Student: The target is a DNA-binding protein from Streptomyces.

Target sequence: MAEETTQQVGPWLVRAVWGAGPFPMELHITTDDAEAAAHGITQTVLREVQLNRLVAFAGHRLKAVEAADAVADAVMALNTHSTGAKGSLSEDYYRALAEAYSACRAVFMRHPVKYLAEETGRNAGTIRNHLTKARKLGYLEGD

Starting minibinder sequence: MLEDAYELVPFDRDGGALVFRTDDEAIALALARRLADDPDVSRVELYRPDGNPIIIRFYRRRRR

Here is the predicted structure of the unmutated complex.
């Protein structure tokens, strides 16, 4: 999914387009200021448009994308173990549930129990009870 | 609304804004959390696609 950053640095608009990779696939430096346009993009301008800030942002974005992907992956894995409400639930189920819950917490999901209930087709109360058991089994820590 | 995107705006120590746009709420929230912990970021603003802000509390102890 393509995403975009913009920043105004003096007369310069710096826009980056982000694709699937860790760094921008496009970088646009433009201006509507006639004086800046007359001078153009010099080496001084390139130093002033804060490219190092964009690189630092790329590192943060990479980790945020990984966290979001981790939620989706953890729910998918959890659902491979969530076969029947009345059957015995495996140790693997509780570990997968703990991982999914932790992933939800890492992205500051506002209602992780409700979300997991919806994604697994279980009641929120059931998910709370399962999380208590996962905690007792040692799969869920204090994050 | 011209676009259906979250807007995430970290500010540097000089008040310079960088605006990031994404339609993925999980990315926006996770990125906001990370940026709030960056010592070079003075504050972080996050807006829903309708332009209303999201209040995010990053200072609450998440670890024991």
């Amino acid at each position: 999914m393509a995403e975009e950053t913009t920043q105004q640095v003096g007369p310069w608009l710096v826009r980056a387009v982000w694709g699937a990779g860790p760094f921008p696939m496009e970088l646009h430096i433009t201006t509507d200021d006639a004086e800046a346009a007359a001078h153009g993009i010099t080496q001084t301008v390139l130093r002033e448009v804060q490219l190092n800030r964009l690189v630092a942002f790329a590192g943060h974005r990479l980790k945020a994308v990984e966290a979001a992907d981790a939620v989706a992956d953890a729910v998918m894995a959890l659902n491979t173990h969530s076969t029947g409400a009345k059957g015995s639930l495996s140790e693997d189920y509780y570990r997968a549930l703990a991982e999914a819950y932790s992933a939800c917490r890492a992205v500051f999901m506002r209602h992780p129990v409700k979300y997991l209930a919806e994604e697994t087709g279980r009641n929120a109360g059931t998910i709370r009870n399962h999380l208590t058991k996962a905690r007792k089994l040692g799969y869920l820590e204090g994050d | 609304m011209l676009e259906d995107a979250y807007e995430l705006v970290p500010f540097d120590r000089d008040g310079g804004a960088l605006v990031f746009r994404t339609d993925d709420e999980a990315i926006a929230l996770a990125l906001a959390r990370r940026l709030a912990d960056d010592p070079d970021v003075s504050r972080v603003e996050l807006y829903r696609p309708d332009g209303n802000p999201i209040i995010i509390r990053f200072y609450r102890r998440r670890r024991r």

Tutor: All the structures and binding effects we discuss are computed predictions, not measurements.

Student: Is binding impaired by changing the binder's Val19 to Phe and Leu35 to Tyr?

Tutor: Yes, it is predicted to be impaired. Position 19 keeps its backbone hydrogen bond to target Thr6, and Tyr35, like the leucine, rests on target Phe57 and His60. However, binder Pro10, Asp12 and Gly16 lose contacts with target Arg53, so the bulkier rings may shift the binder. The starting sequence remains our working design.

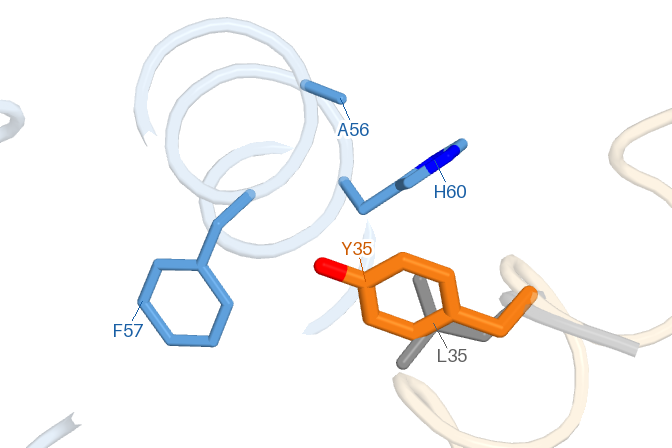
Binder Leu35 to Tyr beside target Phe57 and His60, with the old side chain gray, the new one orange and target residues blue. Each close-up shows one of several predicted models, with close polar atoms joined by dashes; only those that persist from model to model count as bonds in the text.

Student: Does a variant with Gly16 to Trp, Thr22 to Tyr, Leu31 to Thr and Arg63 to Asn bind more tightly?

Tutor: No, predicted binding is far weaker, and the binder cannot be placed reliably. In the working design, Gly16 hydrogen-bonds to target Arg53, Thr22 to target Glu3, and Leu31 nestles among target Phe57, His60, Arg61 and Ala64. Binder Arg63 has no regular partner. A small polar threonine may fill Leu31's place poorly, but the cause is not isolated.

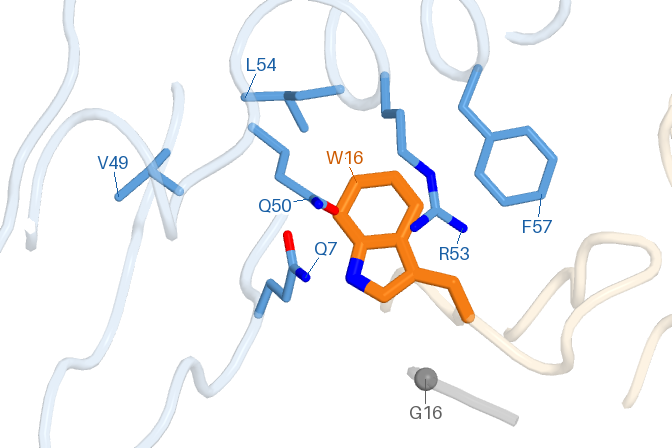
Binder Gly16 to Trp near target Gln50, Arg53 and Leu54.

Student: Are Ala17 to Pro, Phe20 to Tyr, Ile27 to Leu and Leu31 to Asp tolerated without loss of affinity?

Tutor: No, computed affinity falls sharply, and no dependable complex emerges. Beforehand, Ala17 only grazes the target, Phe20 lies against target Phe57 and Arg61, and Ile27 meets target Val65. Burying a charge in Leu31's place is a likely problem, though proline could also distort the binder's loop.

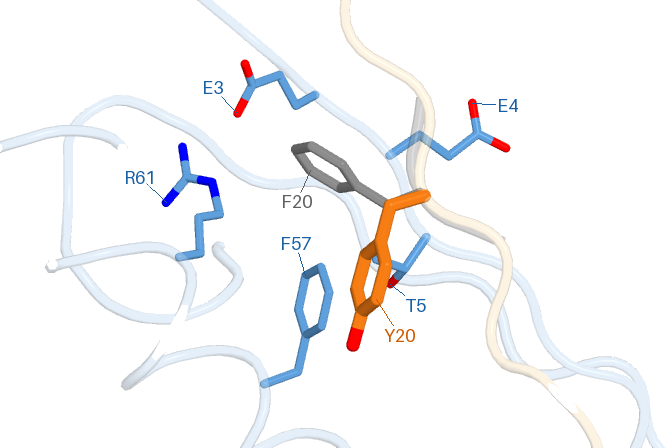
Binder Phe20 to Tyr, overlaid on the earlier design's pose, near target Glu3, Phe57 and Arg61.

Student: Are Phe20 to Tyr, Ala26 to Val, Ile27 to Leu and Arg33 to Lys harmful or helpful to the complex?

Tutor: Helpful, by prediction, and this becomes the working design. Tyr20 keeps the ring's contacts with target Glu3, Thr5, Phe57 and Arg61, and adds hydrogen bonds to Glu3 and Arg61. Val26 extends beyond target Ala68 to Val71 and Tyr115, Leu27 adds target Ala64, and Lys33 stays on target Phe108. Fuller nonpolar packing and the new hydroxyl may both contribute. Tyr20 and Leu27 also appear in the previous variant, which points to Pro17 or Asp31 as the trouble there.

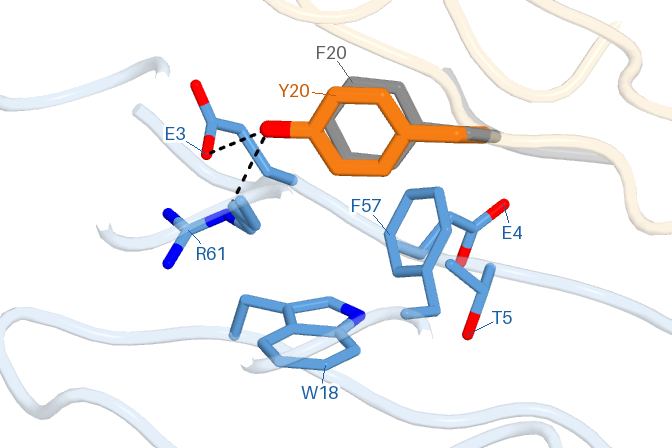
Binder Phe20 to Tyr among target Glu3, Thr5, Phe57 and Arg61.

Student: Is a variant with Asp12 to Trp, Leu29 to Ile, Asp38 to Leu and Ile54 to Tyr going to bind worse?

Tutor: No, about equally in the predictions, so it is not adopted. Trp12 gives up a salt bridge to target Arg53, and Leu38 a hydrogen bond to target His60, though both still touch those residues. Ile29 stays peripheral, while Tyr54 settles against target Arg110. Binder Asp14 and Gly15 engage Arg53 as Pro10 and Gly16 let go, so gains may offset losses.

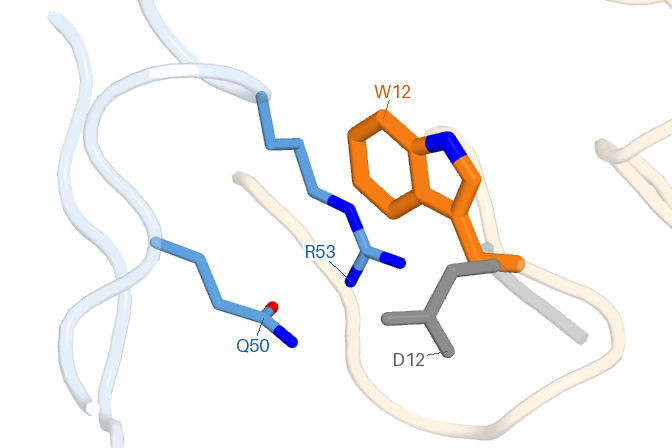
Binder Asp12 to Trp beside target Gln50 and Arg53.

Student: Are Gly16 to Trp and Val26 to Asn predicted to strengthen or weaken binding?

Tutor: They are predicted to weaken it. Trp16 leans on target Gln50 and Arg53, but the backbone bonds from binder positions 10 and 16 to Arg53 disappear. Asn26 keeps target Ala68 and trades Val71 and Tyr115 for Val107. A polar amide probably suits that nonpolar patch less well than valine.

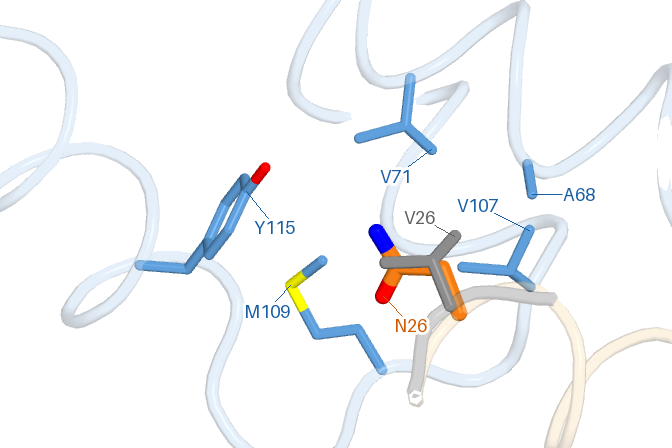
Binder Val26 to Asn among target Ala68, Val71, Val107 and Tyr115.

Student: Is binding impaired by Val19 to Leu and Ala30 to Leu?

Tutor: Yes, modelled binding suffers. Leu19 preserves the backbone bond to target Thr6, and Leu30 adds target Ala67 and Ala68 to the alanine's partners, Ala64 and Val107. The contacts alone don't explain the decline, although leucine could be too large where the helices approach closely.

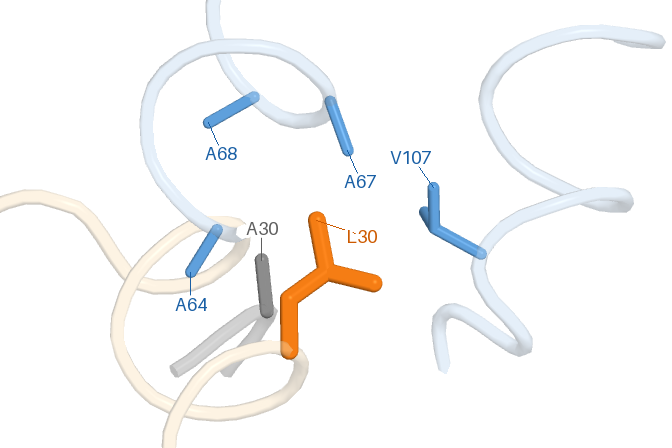
Binder Ala30 to Leu against target Ala64, Ala67, Ala68 and Val107.

Student: Does the binder hold more tightly with its Glu3 to Pro, Leu18 to Glu, Leu27 to Thr and Ala30 to Met?

Tutor: No, binding is predicted to be much weaker, with no trustworthy bound arrangement. Binder Glu3 has no lasting contact to lose, but Leu18 normally covers target Thr5, Gln7, Arg53 and Phe57, while Leu27 and Ala30 meet around target Ala64. Making the leucines polar plausibly spoils that packing, and methionine may crowd position 30.

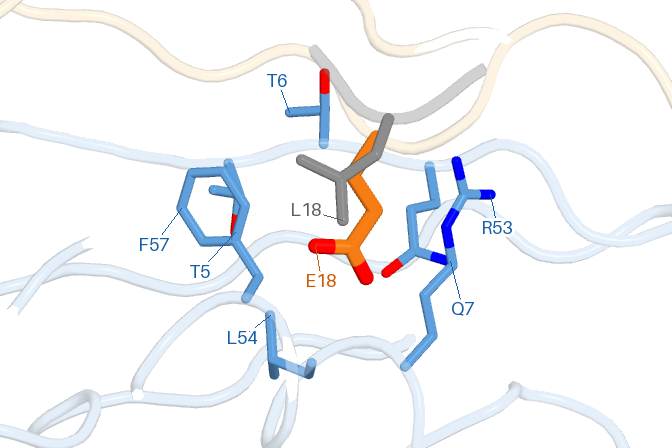
Binder Leu18 to Glu, overlaid on the earlier design's pose, near target Thr5, Gln7, Arg53 and Phe57.

Student: Are Val19 to Gln and Arg34 to Trp tolerated without loss of affinity?

Tutor: No, a large loss is predicted. Gln19 retains the backbone bond to target Thr6 and even adds a hydrogen bond there. Trp34 keeps target Lys63 and Ala64 but loses the arginine's contact with His60. A broad, rigid ring may fit here less well than a flexible chain, though Gln19 could share the blame.

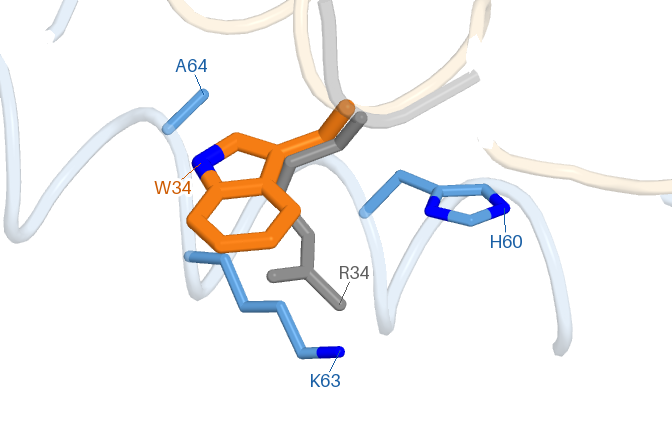
Binder Arg34 to Trp beside target His60, Lys63 and Ala64.

Student: Are Leu27 to Phe and Ala30 to Ser harmful or helpful?

Tutor: Very harmful, according to the predictions. Phe27 reaches beyond target Ala64 and Val65 to Glu3 and Arg61, while binder Leu31 loses touch with Arg61. Ser30 still meets target Ala64 and Val107. The ring may displace its neighbor, and the serine puts a hydroxyl in nonpolar surroundings, which is usually costly.

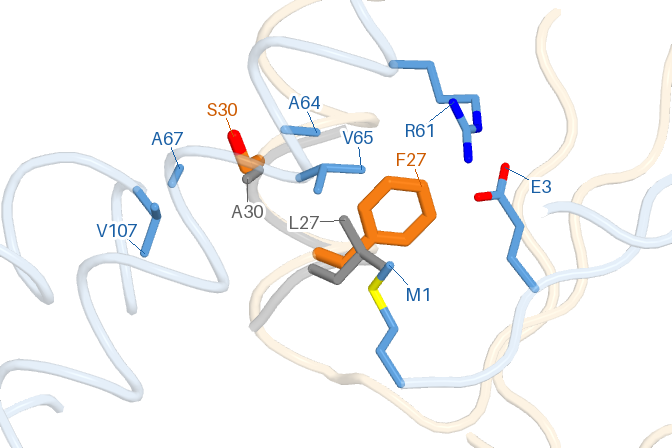
Binder Leu27 to Phe and Ala30 to Ser near target Arg61, Ala64, Val65 and Val107.

Student: Will binding be worse with binder Glu3 to Ser, Asp12 to Lys, Arg34 to His and Leu35 to Tyr?

Tutor: Yes, it is expected to be far worse. Ser3 stays unengaged, and Tyr35 keeps target Phe57 and His60. His34 hydrogen-bonds to the backbone of target Lys63 but leaves His60. Lys12 loses the salt bridge to target Arg53, and the backbone bonds from binder Pro10 and Gly16 go too. Charge repulsion may contribute, although those backbone bonds also vanish in the earlier Tyr35 variant.

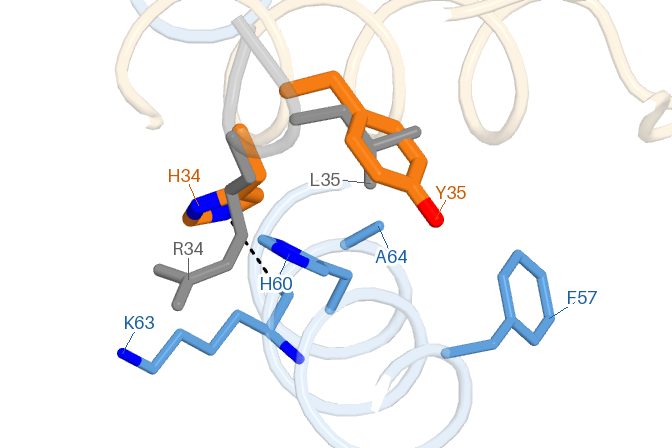
Binder Arg34 to His and Leu35 to Tyr beside target Phe57, His60, Lys63 and Ala64.

Student: Do Leu27 to Met and Lys33 to Tyr strengthen or weaken predicted binding?

Tutor: Predicted binding weakens. Tyr33 stays on target Phe108, and Met27 adds target Arg61 to the leucine's contacts. Binder Arg21 gains a salt bridge to target Glu4, but Tyr20 loses its hold on Arg61, and Thr22 its hydrogen bond to target Glu3. As with phenylalanine, a longer residue at 27 seems to compete with its neighbors for Arg61.

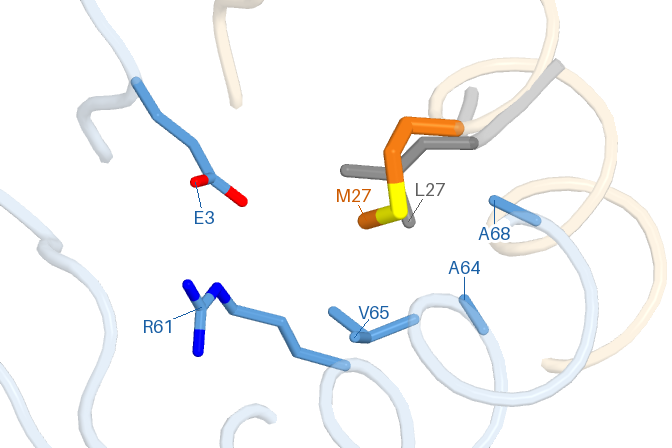
Binder Leu27 to Met near target Glu3, Arg61, Ala64 and Val65.

Student: Is binding impaired by Leu2 to Met and Leu18 to Gly?

Tutor: Yes, severely, in the predictions. Met2 gains a contact with target Glu4, but Gly18 has no side chain to cover target Thr5, Arg53 and Phe57. Binder Pro10, Asp12 and Gly16 also lose contacts with Arg53, suggesting that Leu18 anchors this whole region.

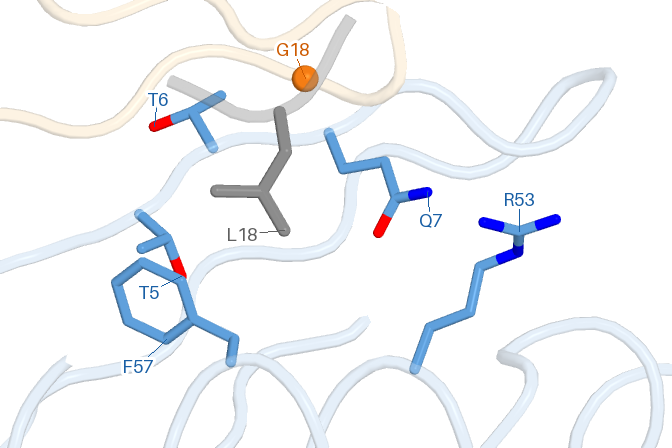
Binder Leu18 to Gly near target Thr5, Gln7, Arg53 and Phe57.

Student: Does a variant with Tyr20 to Ser, Thr22 to Ile, Arg34 to Phe and Ile55 to Val bind more tightly?

Tutor: No, computed binding is weaker. Ser20 retains only target Phe57, losing the tyrosine's hydrogen bonds and other packing. Ile22 touches target Glu3 without hydrogen-bonding to it. Phe34 keeps the arginine's partners, and Val55 loses only a glancing contact with target Arg110. The losses at 20 and 22 seem the likeliest cause.

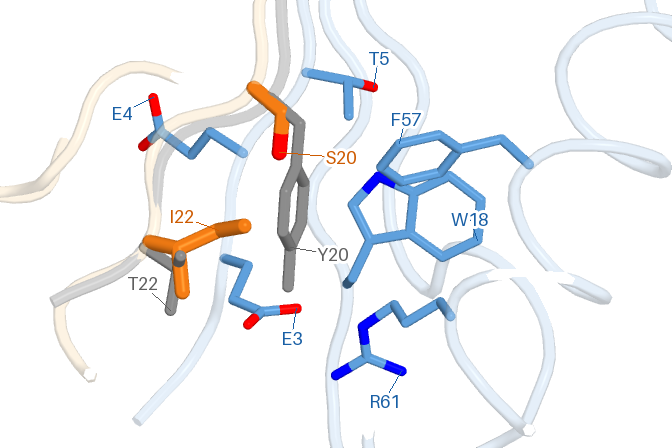
Binder Tyr20 to Ser and Thr22 to Ile near target Glu3, Thr5, Phe57 and Arg61.

Student: Are Leu2 to Glu and Arg34 to Asp tolerated?

Tutor: Yes, with predicted affinity about unchanged, so the working design stands. Position 2 has no stable partner either way. Asp34 gives up packing against target His60 and Ala64, but hydrogen-bonds to His60 and forms a salt bridge with target Lys63. Position 34 apparently needs no positive charge.

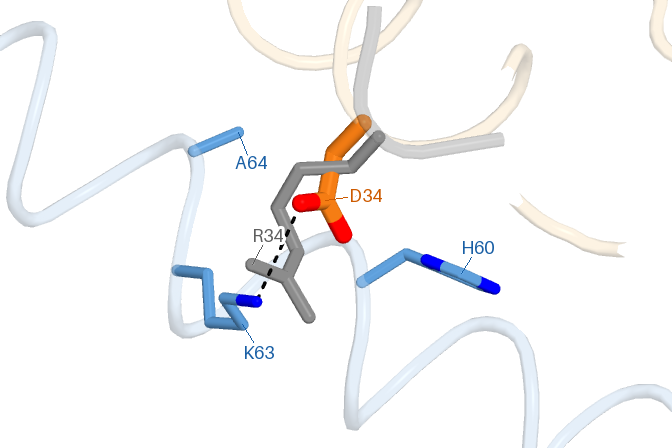
Binder Arg34 to Asp beside target His60, Lys63 and Ala64.

Student: Are Gly16 to Ala and Lys33 to Pro harmful or helpful?

Tutor: Harmful to the modelled complex. Ala16 loses the backbone bond to target Arg53. Pro33 still touches target Phe108, but binder Leu31 parts from target Arg61, and binder Arg34 from target His60. Proline may bend the helix, and the loop may depend on glycine's flexibility.

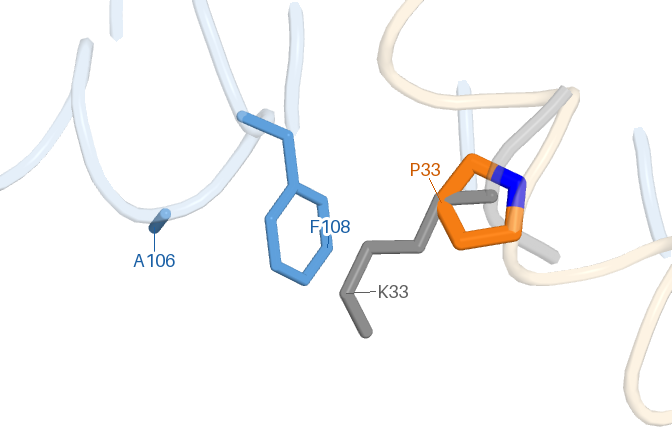
Binder Lys33 to Pro beside target Ala106 and Phe108.

Student: Is a variant with Arg34 to Gln and Val44 to Ile going to bind worse?

Tutor: No, it is predicted to bind better, and it becomes the working design. Gln34 keeps target His60, Lys63 and Ala64, while position 44 still makes no lasting target contact. Binder Leu27 gains target Ala68, and Leu29 and Ala36 gain target Phe108, though Leu18 leaves target Gln7. Removing a positive charge beside Lys63 may help, or isoleucine may adjust the binder's internal packing; the replacements cannot be separated.

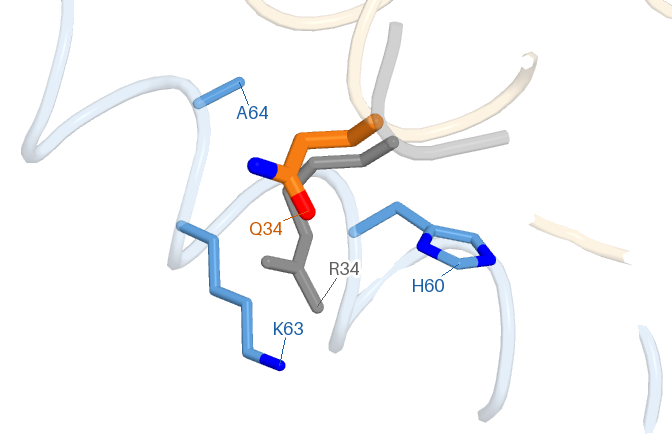
Binder Arg34 to Gln beside target His60, Lys63 and Ala64.

Student: Are Leu18 to Tyr and Thr22 to Asn expected to strengthen or weaken binding?

Tutor: They are expected to weaken it. Tyr18 keeps target Arg53 and Phe57 but swaps Thr5 for Gln7, and binder Pro10 and Gly16 lose their backbone bonds to Arg53. Asn22 merely brushes target Glu3, where threonine sits against it. The ring may be too bulky for the arrangement around Arg53.

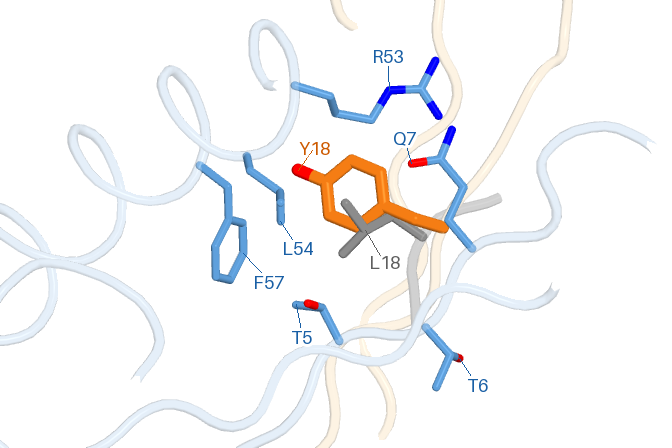
Binder Leu18 to Tyr among target Thr5, Gln7, Arg53 and Phe57.

Student: Is binding impaired by Val26 to Gln and Ala30 to Asp?

Tutor: Yes, predicted binding drops steeply. Gln26 hydrogen-bonds to the backbone of target Val107 but abandons Ala68, Val71 and Tyr115. Asp30 brings a charge to the alanine's place against target Ala64 and Val107, and binder Thr22, Leu27 and Leu29 lose contacts. This nonpolar surface probably cannot repay the cost of stripping water from polar groups.

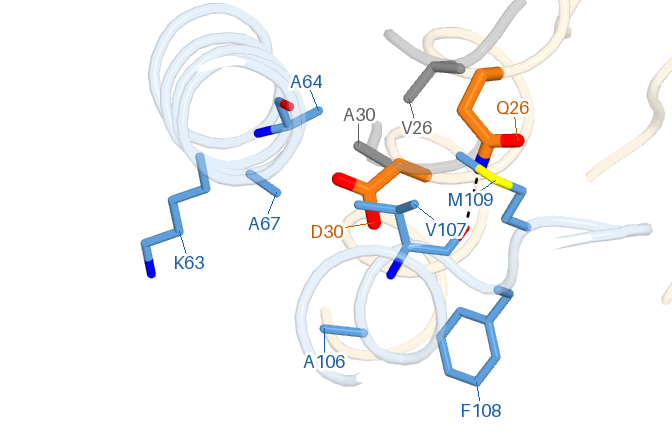
Binder Val26 to Gln and Ala30 to Asp near target Ala64, Ala67, Val107 and Phe108.

Student: Which design comes out best overall?

Tutor: The one carrying Phe20 to Tyr, Ala26 to Val, Ile27 to Leu, Arg33 to Lys, Arg34 to Gln and Val44 to Ile. It is predicted to bind far better than the start, with a confidently modelled interface.

Final sequence: MLEDAYELVPFDRDGGALVYRTDDEVLALALAKQLADDPDVSRIELYRPDGNPIIIRFYRRRRR

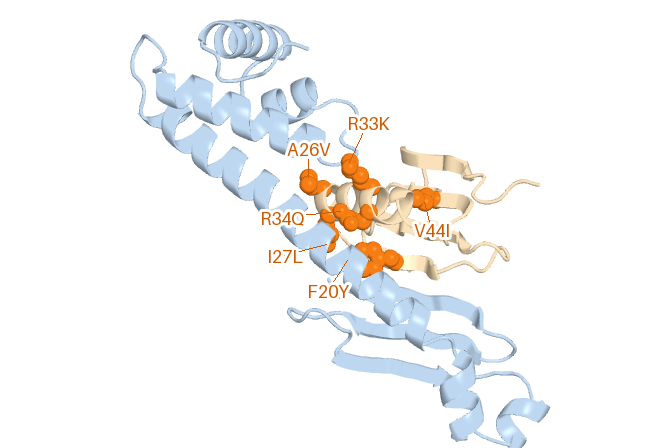
The whole final complex, with the target pale blue, the binder pale orange and side chains that differ from the start as orange spheres.

Student: What does this target want from a binder?

Tutor: Since the replacements come in groups, the lessons for single positions are inferences. The predictions favor a binder strand that pairs with target Glu4 and Thr6 through the backbone of positions 21 and 19. On it, Leu18 covers target Arg53 and Phe57, and Tyr20 links target Glu3 and Arg61. Nearby, binder Pro10, Asp12 and Gly16 hold Arg53, although Asp12 seems replaceable when neighbors step in.

Along the binder's helix, they favor nonpolar side chains of matched size: valine at 26, leucine at 27, 31 and 35, and a small alanine at 30, facing the target from Phe57 to Val71 and around Val107. At 34, beside target His60 and Lys63, they favor a polar residue such as glutamine, with aspartate tolerated.

They argue against polar or charged residues at 18, 26, 27, 30 and 31, larger ones at 18, 27 and 30, aromatic rings at 34 and 35, proline within the helix, and giving up Gly16 or the ring of Tyr20.